User: My target is an asparagine synthase-related protein from Campylobacter concisus, possibly just one domain. How does the starting minibinder sit on it?

Target: MTKLEILKNDIKKLGNLAVAFSGGVDSSLLLKVAADVLGENTLALTVKSPYMSLREIDEAVEFAKFYGIRHEIFEVGIADEIKL

Starting binder: SDEVVEERESVERAGGYVFRFHQRRRADGTTVVRAYMRPEGEDEDEDEEGGEPVDLAVMSRRERRAFFAAMLRLALALQ

Co-folded model of the target and the binder:
């Protein structure tokens, strides 16, 4: 059994999966495989920090949009985000 | 400037910690998350303004792992 087949089987057993997604190669592969196996039960979560570039966010958004993967973006600030 | 269209408070448990989240949904689809954490314990007052603000600069590796797990659980729960 290949490593990919093992991964797909493990994902099937979960039934539902959220993947932390920054647009990097490893997380994109996991997210795509998860989406192929679970369809609408896959969620991408991007955690935006003050140090993450706008380009990285845009790439993550474009990837999820292209593959039709549900995508949540959380902005987790540092000390001053509460003043809103 | 992005309008806030929804506010919620949530509690998630992960990695031996309790995380309290205040989330504010913006019109552009982002969710601004503030988080407070404390170790899971006996009967603490869950309604109090308890716990320490999450500070990514000083969190241990264990705490960061738990925090991300809690955020993933929160994201699924908001669906």
């Amino acid at each position: 059994m290949t490593k990919l087949e093992i991964l797909k089987n493990d994902i099937k057993k979960l039934g539902n999966l959220a993947v932390a997604f920054s647009g990097g190669v490893d997380s994109s592969l996991l997210l795509k495989v998860a989406a192929d196996v679970l369809g609408e039960n896959t969620l991408a979560l991007t955690v935006k920090s003050p140090y993450m570039s706008l380009r990285e966010i845009d790439e993550a958004v474009e990837f999820a949009k292209f593959y039709g993967i549900r995508h949540e973006i959380f902005e987790v600030g540092i000390a001053d985000e509460i003043k809103l | 400037s992005d309008e806030v269209v929804e506010e919620r408070e949530s509690v998630e448990r992960a990695g031996g910690y309790v995380f309290r989240f205040h989330q504010r949904r913006r019109a552009d689809g982002t969710t601004v998350v503030r988080a407070y954490m404390r170790p899971e314990g006996e009967d603490e007052d869950e309604d109090e303004e308890g716990g320490e603000p999450v500070d990514l600069a000083v969190m241990s590796r264990r705490e960061r792992r738990a925090f991300f797990a809690a955020m993933l659980r929160l994201a699924l729960a908001l669906q």

Reply: Every structure and outcome here is computed, with no experimental confirmation. The binder's third strand pairs with a target strand, T31 and V33 making backbone hydrogen bonds to target I73 and E75. Binder R25, R26 and R34 form salt bridges with target E72, E75 and E81. The binder's helix, from F67 to L78, covers a hydrophobic patch of target A18, L43, L45, V47, F74 and V76, while its terminal Q79 hydrogen-bonds to target R70 and E72.

User: Does R34V/L78E/Q79V enhance predicted binding?

Reply: No, predicted binding falls sharply, with no reliable placement of the binder. The edits remove R34's salt bridge and Q79's hydrogen-bonding group, and put a charge where L78 meets target F74. Any of these could contribute. The starting design remains the baseline.

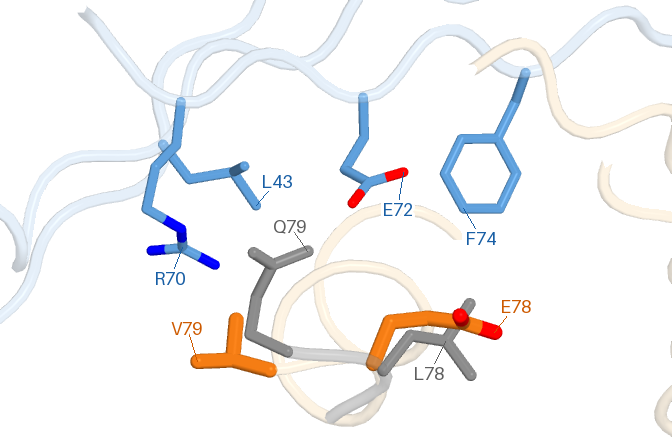
Binder edits Q79V and L78E near target L43, R70, E72 and F74, with old side chains gray, new ones orange and target residues blue. Dashes in these pictures mark polar contacts in a single prediction; the text follows the consensus of the predictions, so the two can differ.

User: Is modelled binding enhanced by G41D/L76W?

Reply: Yes, it is predicted to be enhanced, and this becomes the baseline. Binder L76 touches target A18 and L43; the broader tryptophan keeps both and reaches target N41 and T42. Binder position 41 has no lasting contact either way, so the extra coverage is the likelier cause, though it is not isolated.

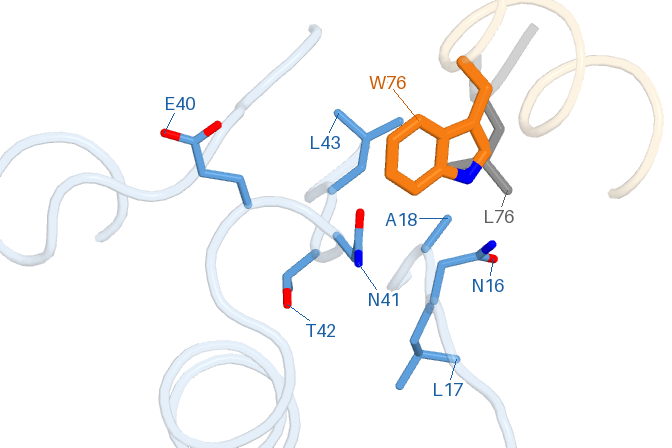
Binder edit L76W beside target N16, L17, A18 and E40 through L43.

User: Is Q23L/T31V/V32A worth synthesizing for tighter predicted binding?

Reply: Likely so: predicted binding improves, and these edits join the baseline. Binder V31 keeps threonine's backbone bonds and packing against target F74, position 32 still just grazes target E75, and position 23 makes no steady contact. Valine may suit the aromatic neighbor better, and binder R26 no longer sits near the like-charged target K48, but no cause stands out.

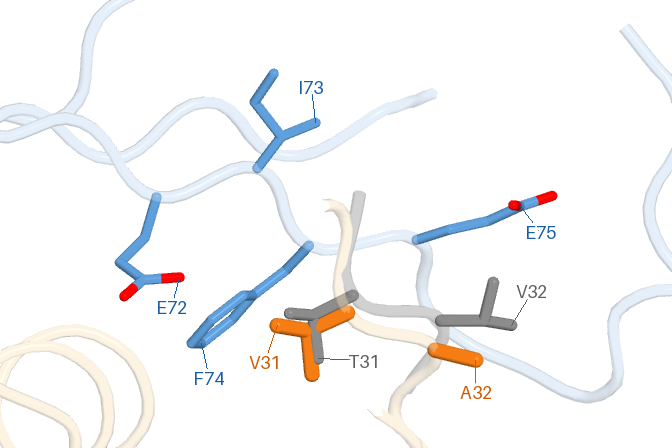
Binder edits T31V and V32A along target E72 through E75.

User: Does R34H/M71Y/L78H strengthen computed binding?

Reply: No, the prediction is much worse and gives no dependable pose. Binder M71 lies against target V47 and F74, and L78 against that same ring, so stiffer, more polar replacements may fit poorly. Binder R34 only brushes target I78 in this baseline.

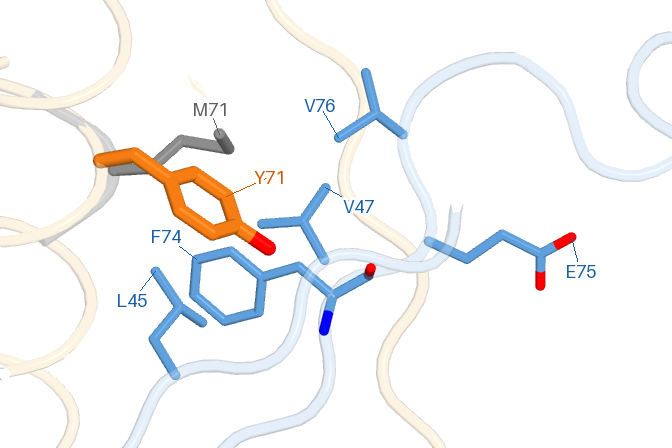
Binder edit M71Y, overlaid on the baseline pose, near target L45, V47, F74 and V76.

User: Is binding expected to improve with L23Q/W76L/A77D?

Reply: No, it is predicted to be greatly diminished, with the docking uncertain. Binder W76 spans target N16 to A18 and N41 to L43, more than leucine covers. Yet the starting design docks with Q23 and L76, so the new aspartate may also matter, perhaps by unsettling the helix end; A77 itself has no stable contact.

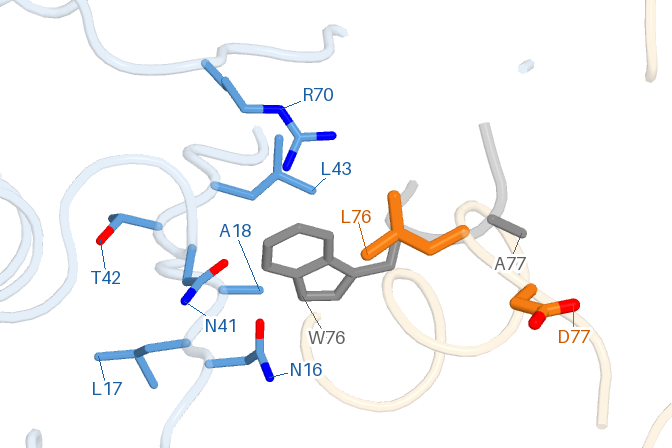
Binder edits W76L and A77D near target N16, A18, N41, L43 and R70.

User: Should I make R26N/F68V/Q79Y if I want tighter predicted binding?

Reply: No, it is expected to bind far worse, and no clear pose emerges. Asparagine cannot replace binder R26's salt bridge to target E75, valine has less reach than F68 toward target V47, and tyrosine may disrupt Q79's hydrogen bond to target E72.

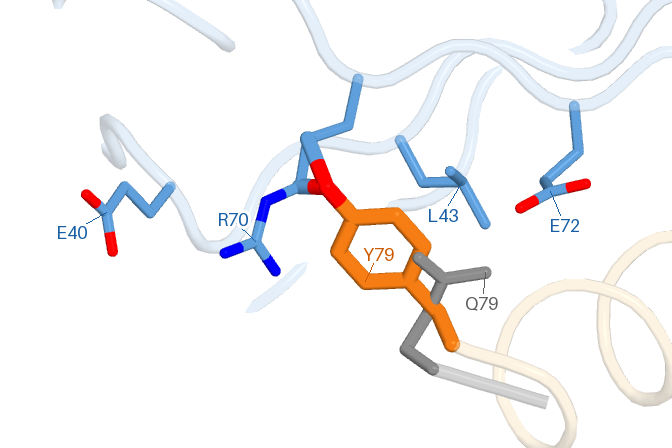
Binder edit Q79Y near target E40, L43, R70 and E72.

User: Does R25H/V31K/A75V enhance modelled binding?

Reply: No, it greatly reduces predicted binding. Binder H25 loses the salt bridge to target E72. K31 takes it over, but gives up the backbone bond to target I73. Although binder V75 adds contact with target L43, binder T30, M71 and L74 each lose a packing partner. A replacement salt bridge apparently cannot make up for looser pairing and packing.

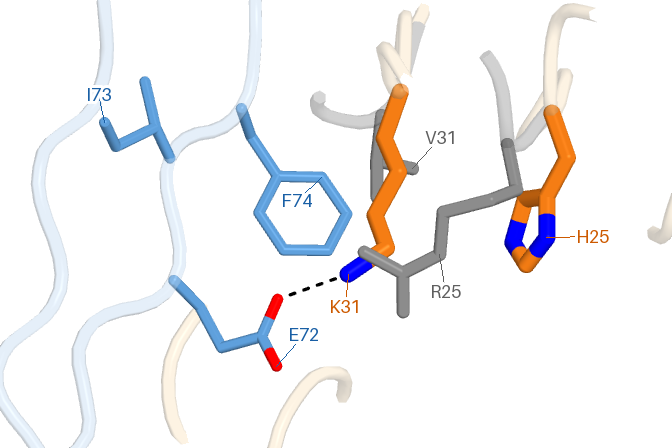
Binder edits V31K and R25H beside target E72, I73 and F74.

User: Is computed binding strengthened by V31T/A32P/W76L?

Reply: No, it is diminished in the prediction. Binder T31 keeps the backbone bonds and P32 touches target I78, but L76 covers only target A18 and L43. Binder A75 and Q79 also lose hold of target E72. This fits a benefit from tryptophan, though the strand edits may share the blame.

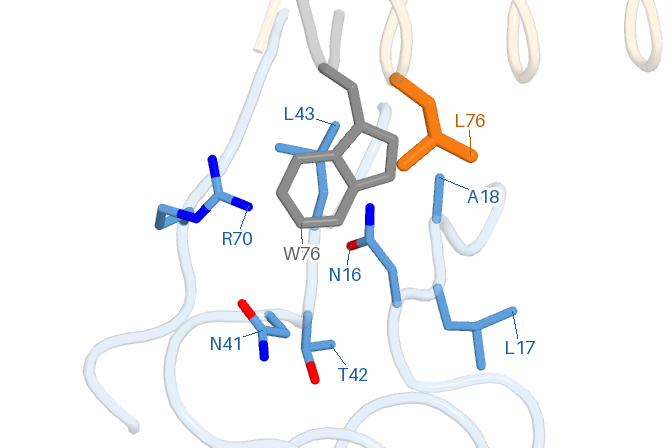
Binder edit W76L facing target N16 through A18, N41 through L43, and R70.

User: Is E12Q/E52V worth making for higher predicted affinity?

Reply: Probably not; predicted binding looks about the same. Neither binder position holds a contact before or after, which may explain why removing two charges matters so little. The baseline stands.

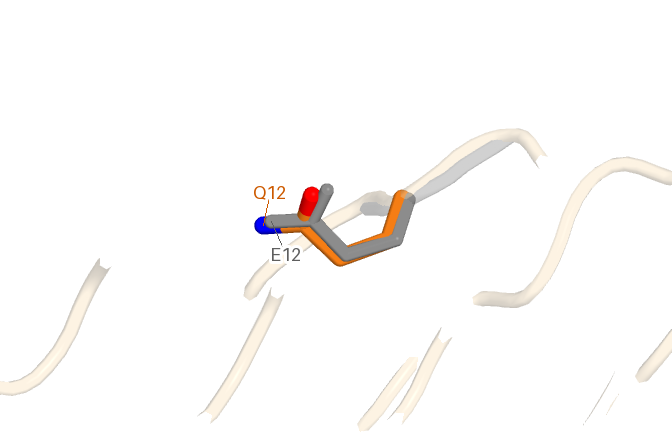
Binder edit E12Q, with no target residue near enough to show.

User: Is V33I/F67L/F68H expected to tighten binding?

Reply: No, modelled binding drops steeply and the pose is unresolved. Binder V33 packs against target F74 and V76, F67 against V76, and F68 against V47. Reshaping all three, with a polar histidine among them, plausibly spoils this hydrophobic cluster.

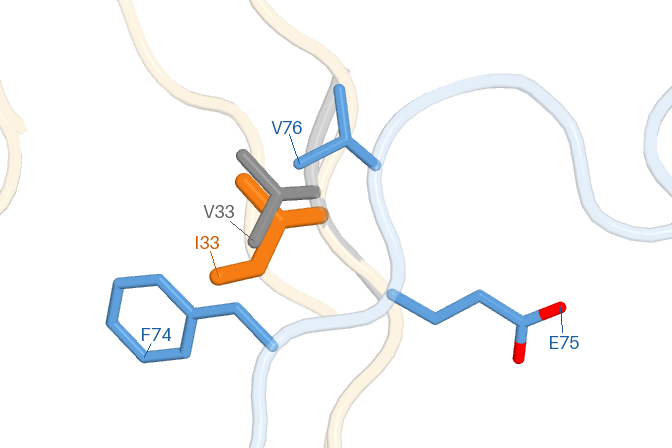
Binder edit V33I, overlaid on the baseline pose, beside target F74, E75 and V76.

User: Is modelled binding enhanced by R26K/A75V/Q79K?

Reply: No, it is predicted to be much weaker, without a trustworthy pose. Lysine keeps binder R26's charge but not its geometry toward target E75. Valine adds bulk where A75 meets target E72 and F74, and K79 could bring positive charge near target R70.

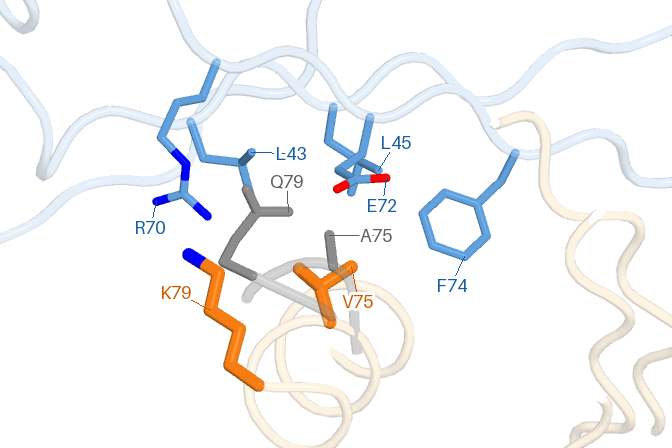
Binder edits A75V and Q79K near target L43, L45, R70, E72 and F74.

User: Would M71W/L78F/Q79R be worth synthesizing?

Reply: No, predicted binding is far worse, and the binder finds no convincing position. Binder M71 and L78 already touch target F74, so larger rings may crowd it, while arginine alters Q79's link to target E72. The gain seen with tryptophan at binder position 76 does not make bulk a general remedy.

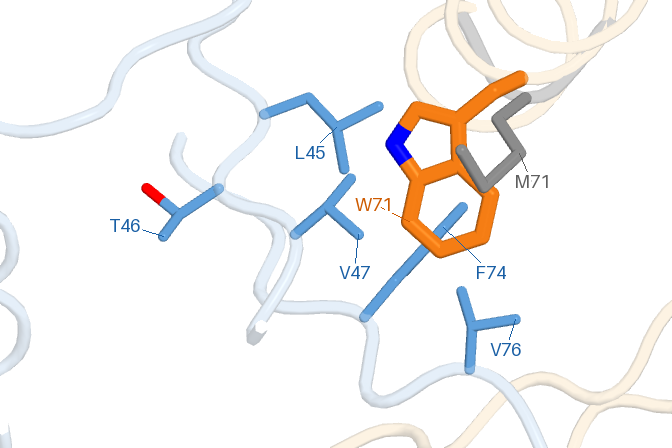
Binder edit M71W, overlaid on the baseline pose, near target L45, V47, F74 and V76.

User: Does A32D/A75V/L78K improve predicted binding?

Reply: No, computed binding is much reduced and the placement is unreliable. Binder D32 could repel target E75, while V75 and K78 bring extra bulk and charge beside target F74. Every design so far with V75 fares badly, but always alongside other edits.

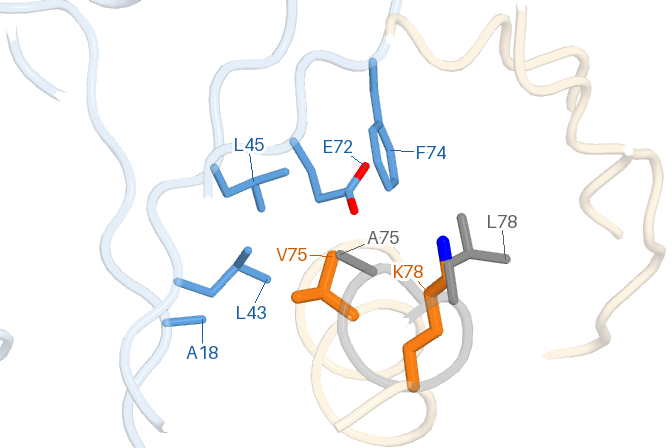
Binder edits A75V and L78K near target A18, L43, L45, E72 and F74.

User: Is computed binding tightened by R34T/L56F/L78K?

Reply: No, it is strongly diminished in the prediction. The binder shifts: K78 loses leucine's contact with target F74, F56 only skims target V76 where L56 rests against it, and T34 just grazes target G77. Binder A75 and Q79 also part from target E72. Lost hydrophobic packing is a plausible cause.

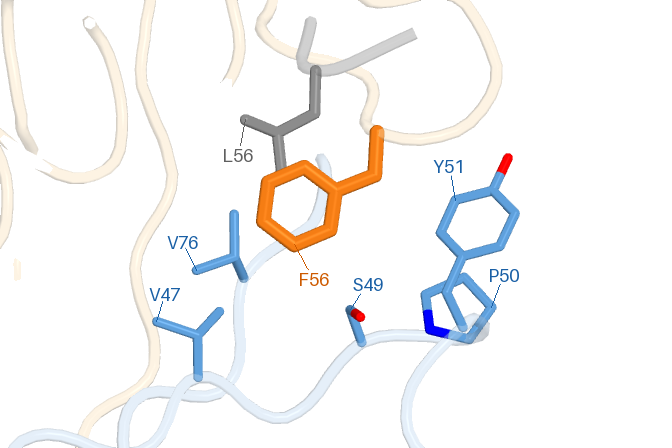
Binder edit L56F near target V47, S49, P50, Y51 and V76.

User: Is L72E/A75E/Q79I worth making for tighter predicted binding?

Reply: No, it is expected to bind much worse, and no firm pose is found. Binder L72 faces target A18 and L45, and A75 faces target E72 and F74. Glutamates there would likely bury charge, one beside another acid. Isoleucine also lacks Q79's hydrogen-bonding side chain.

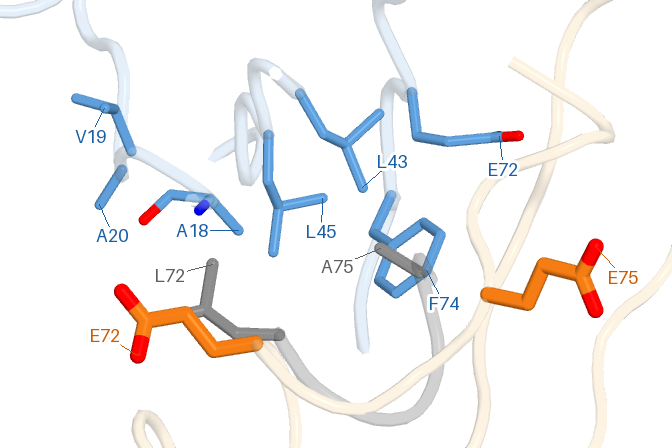
Binder edits A75E and L72E, overlaid on the baseline pose, near target A18, L43, L45, E72 and F74.

User: Does R25Q/R26E/M71S enhance modelled binding?

Reply: No, predicted binding falls heavily, leaving the pose in doubt. The binder gives up both arginines that pair with target E72 and E75, and E26 may repel the latter. Serine is probably too short and polar to replace M71 against target V47 and F74.

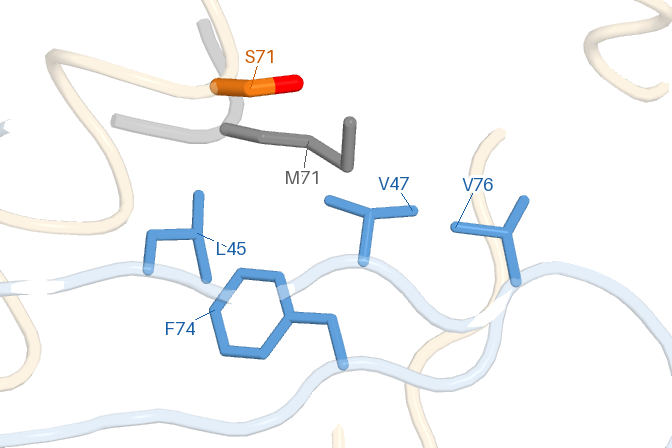
Binder edit M71S, overlaid on the baseline pose, near target L45, V47, F74 and V76.

User: Is binding expected to improve with R25K/L74Y?

Reply: No, it is predicted to be far weaker, with no settled docking. Lysine may not reproduce binder R25's bridge to target E72, and tyrosine may be too large where binder L74 meets target F74.

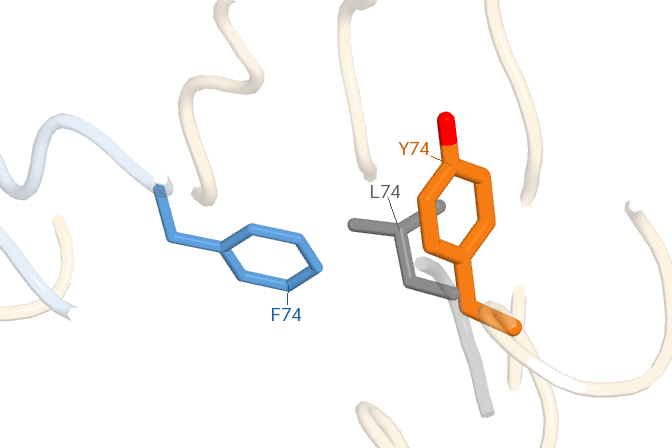
Binder edit L74Y beside target F74.

User: Is G51L/L72A/L74V worth synthesizing if my goal is tighter predicted binding?

Reply: Yes, likely worth it: predicted binding improves, making this the baseline. Binder V74 still packs against target F74, while A72 only lightly touches target A18, L43 and L45. Binder F68 moves from target V47 to A20 and L45, and W76 leaves target A18. Smaller side chains may let the helix reseat, though the contactless binder position 51 could also contribute.

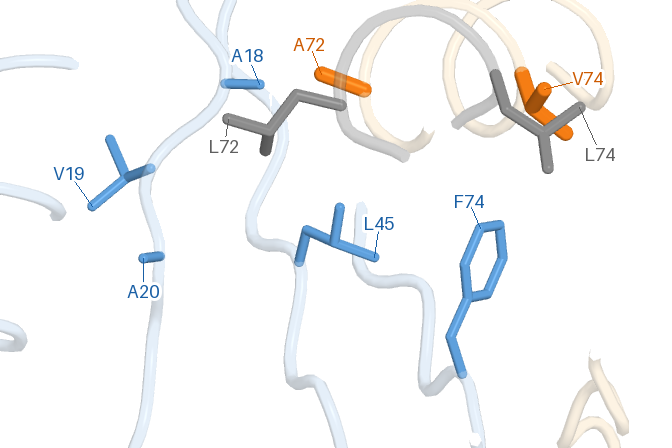
Binder edits L72A and L74V near target A18, V19, A20, L45 and F74.

User: Which design is best overall, and what does this target want?

Reply: The best carries Q23L/T31V/V32A/G41D/G51L/L72A/L74V/L76W. It is predicted to bind far better than the start, with a confidently modelled interface.

Best binder: SDEVVEERESVERAGGYVFRFHLRRRADGTVAVRAYMRPEDEDEDEDEEGLEPVDLAVMSRRERRAFFAAMARVAWALQ

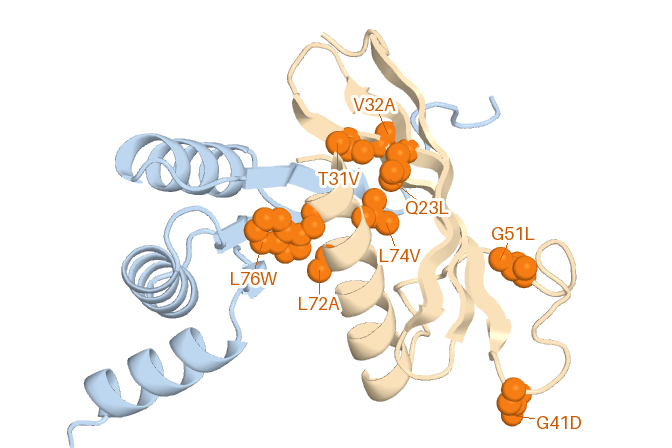
The whole final complex, with the target pale blue, the binder pale orange and side chains that differ from the start as orange spheres.

The predictions favor keeping the strand pairing, with binder V31 and V33 bonded to the backbone of target I73 and E75, and arginines at binder positions 25 and 26 for target E72 and E75. Target F74 is the hub, surrounded by nonpolar binder V31, V33, M71, V74, A75 and L78. Binder L56 and F67 cover target V76, and F68 covers target A20 and L45.

They also favor small side chains at binder positions 72, 74 and 75, a broad tryptophan at 76 reaching target N16 and N41 to L43, and glutamine at 79 to hydrogen-bond with target E72. They disfavor charges on the helix's contact face, larger rings crowding target F74, and replacing either of those arginines, even with lysine. Because every design combines edits, these preferences are inferred from groups of changes.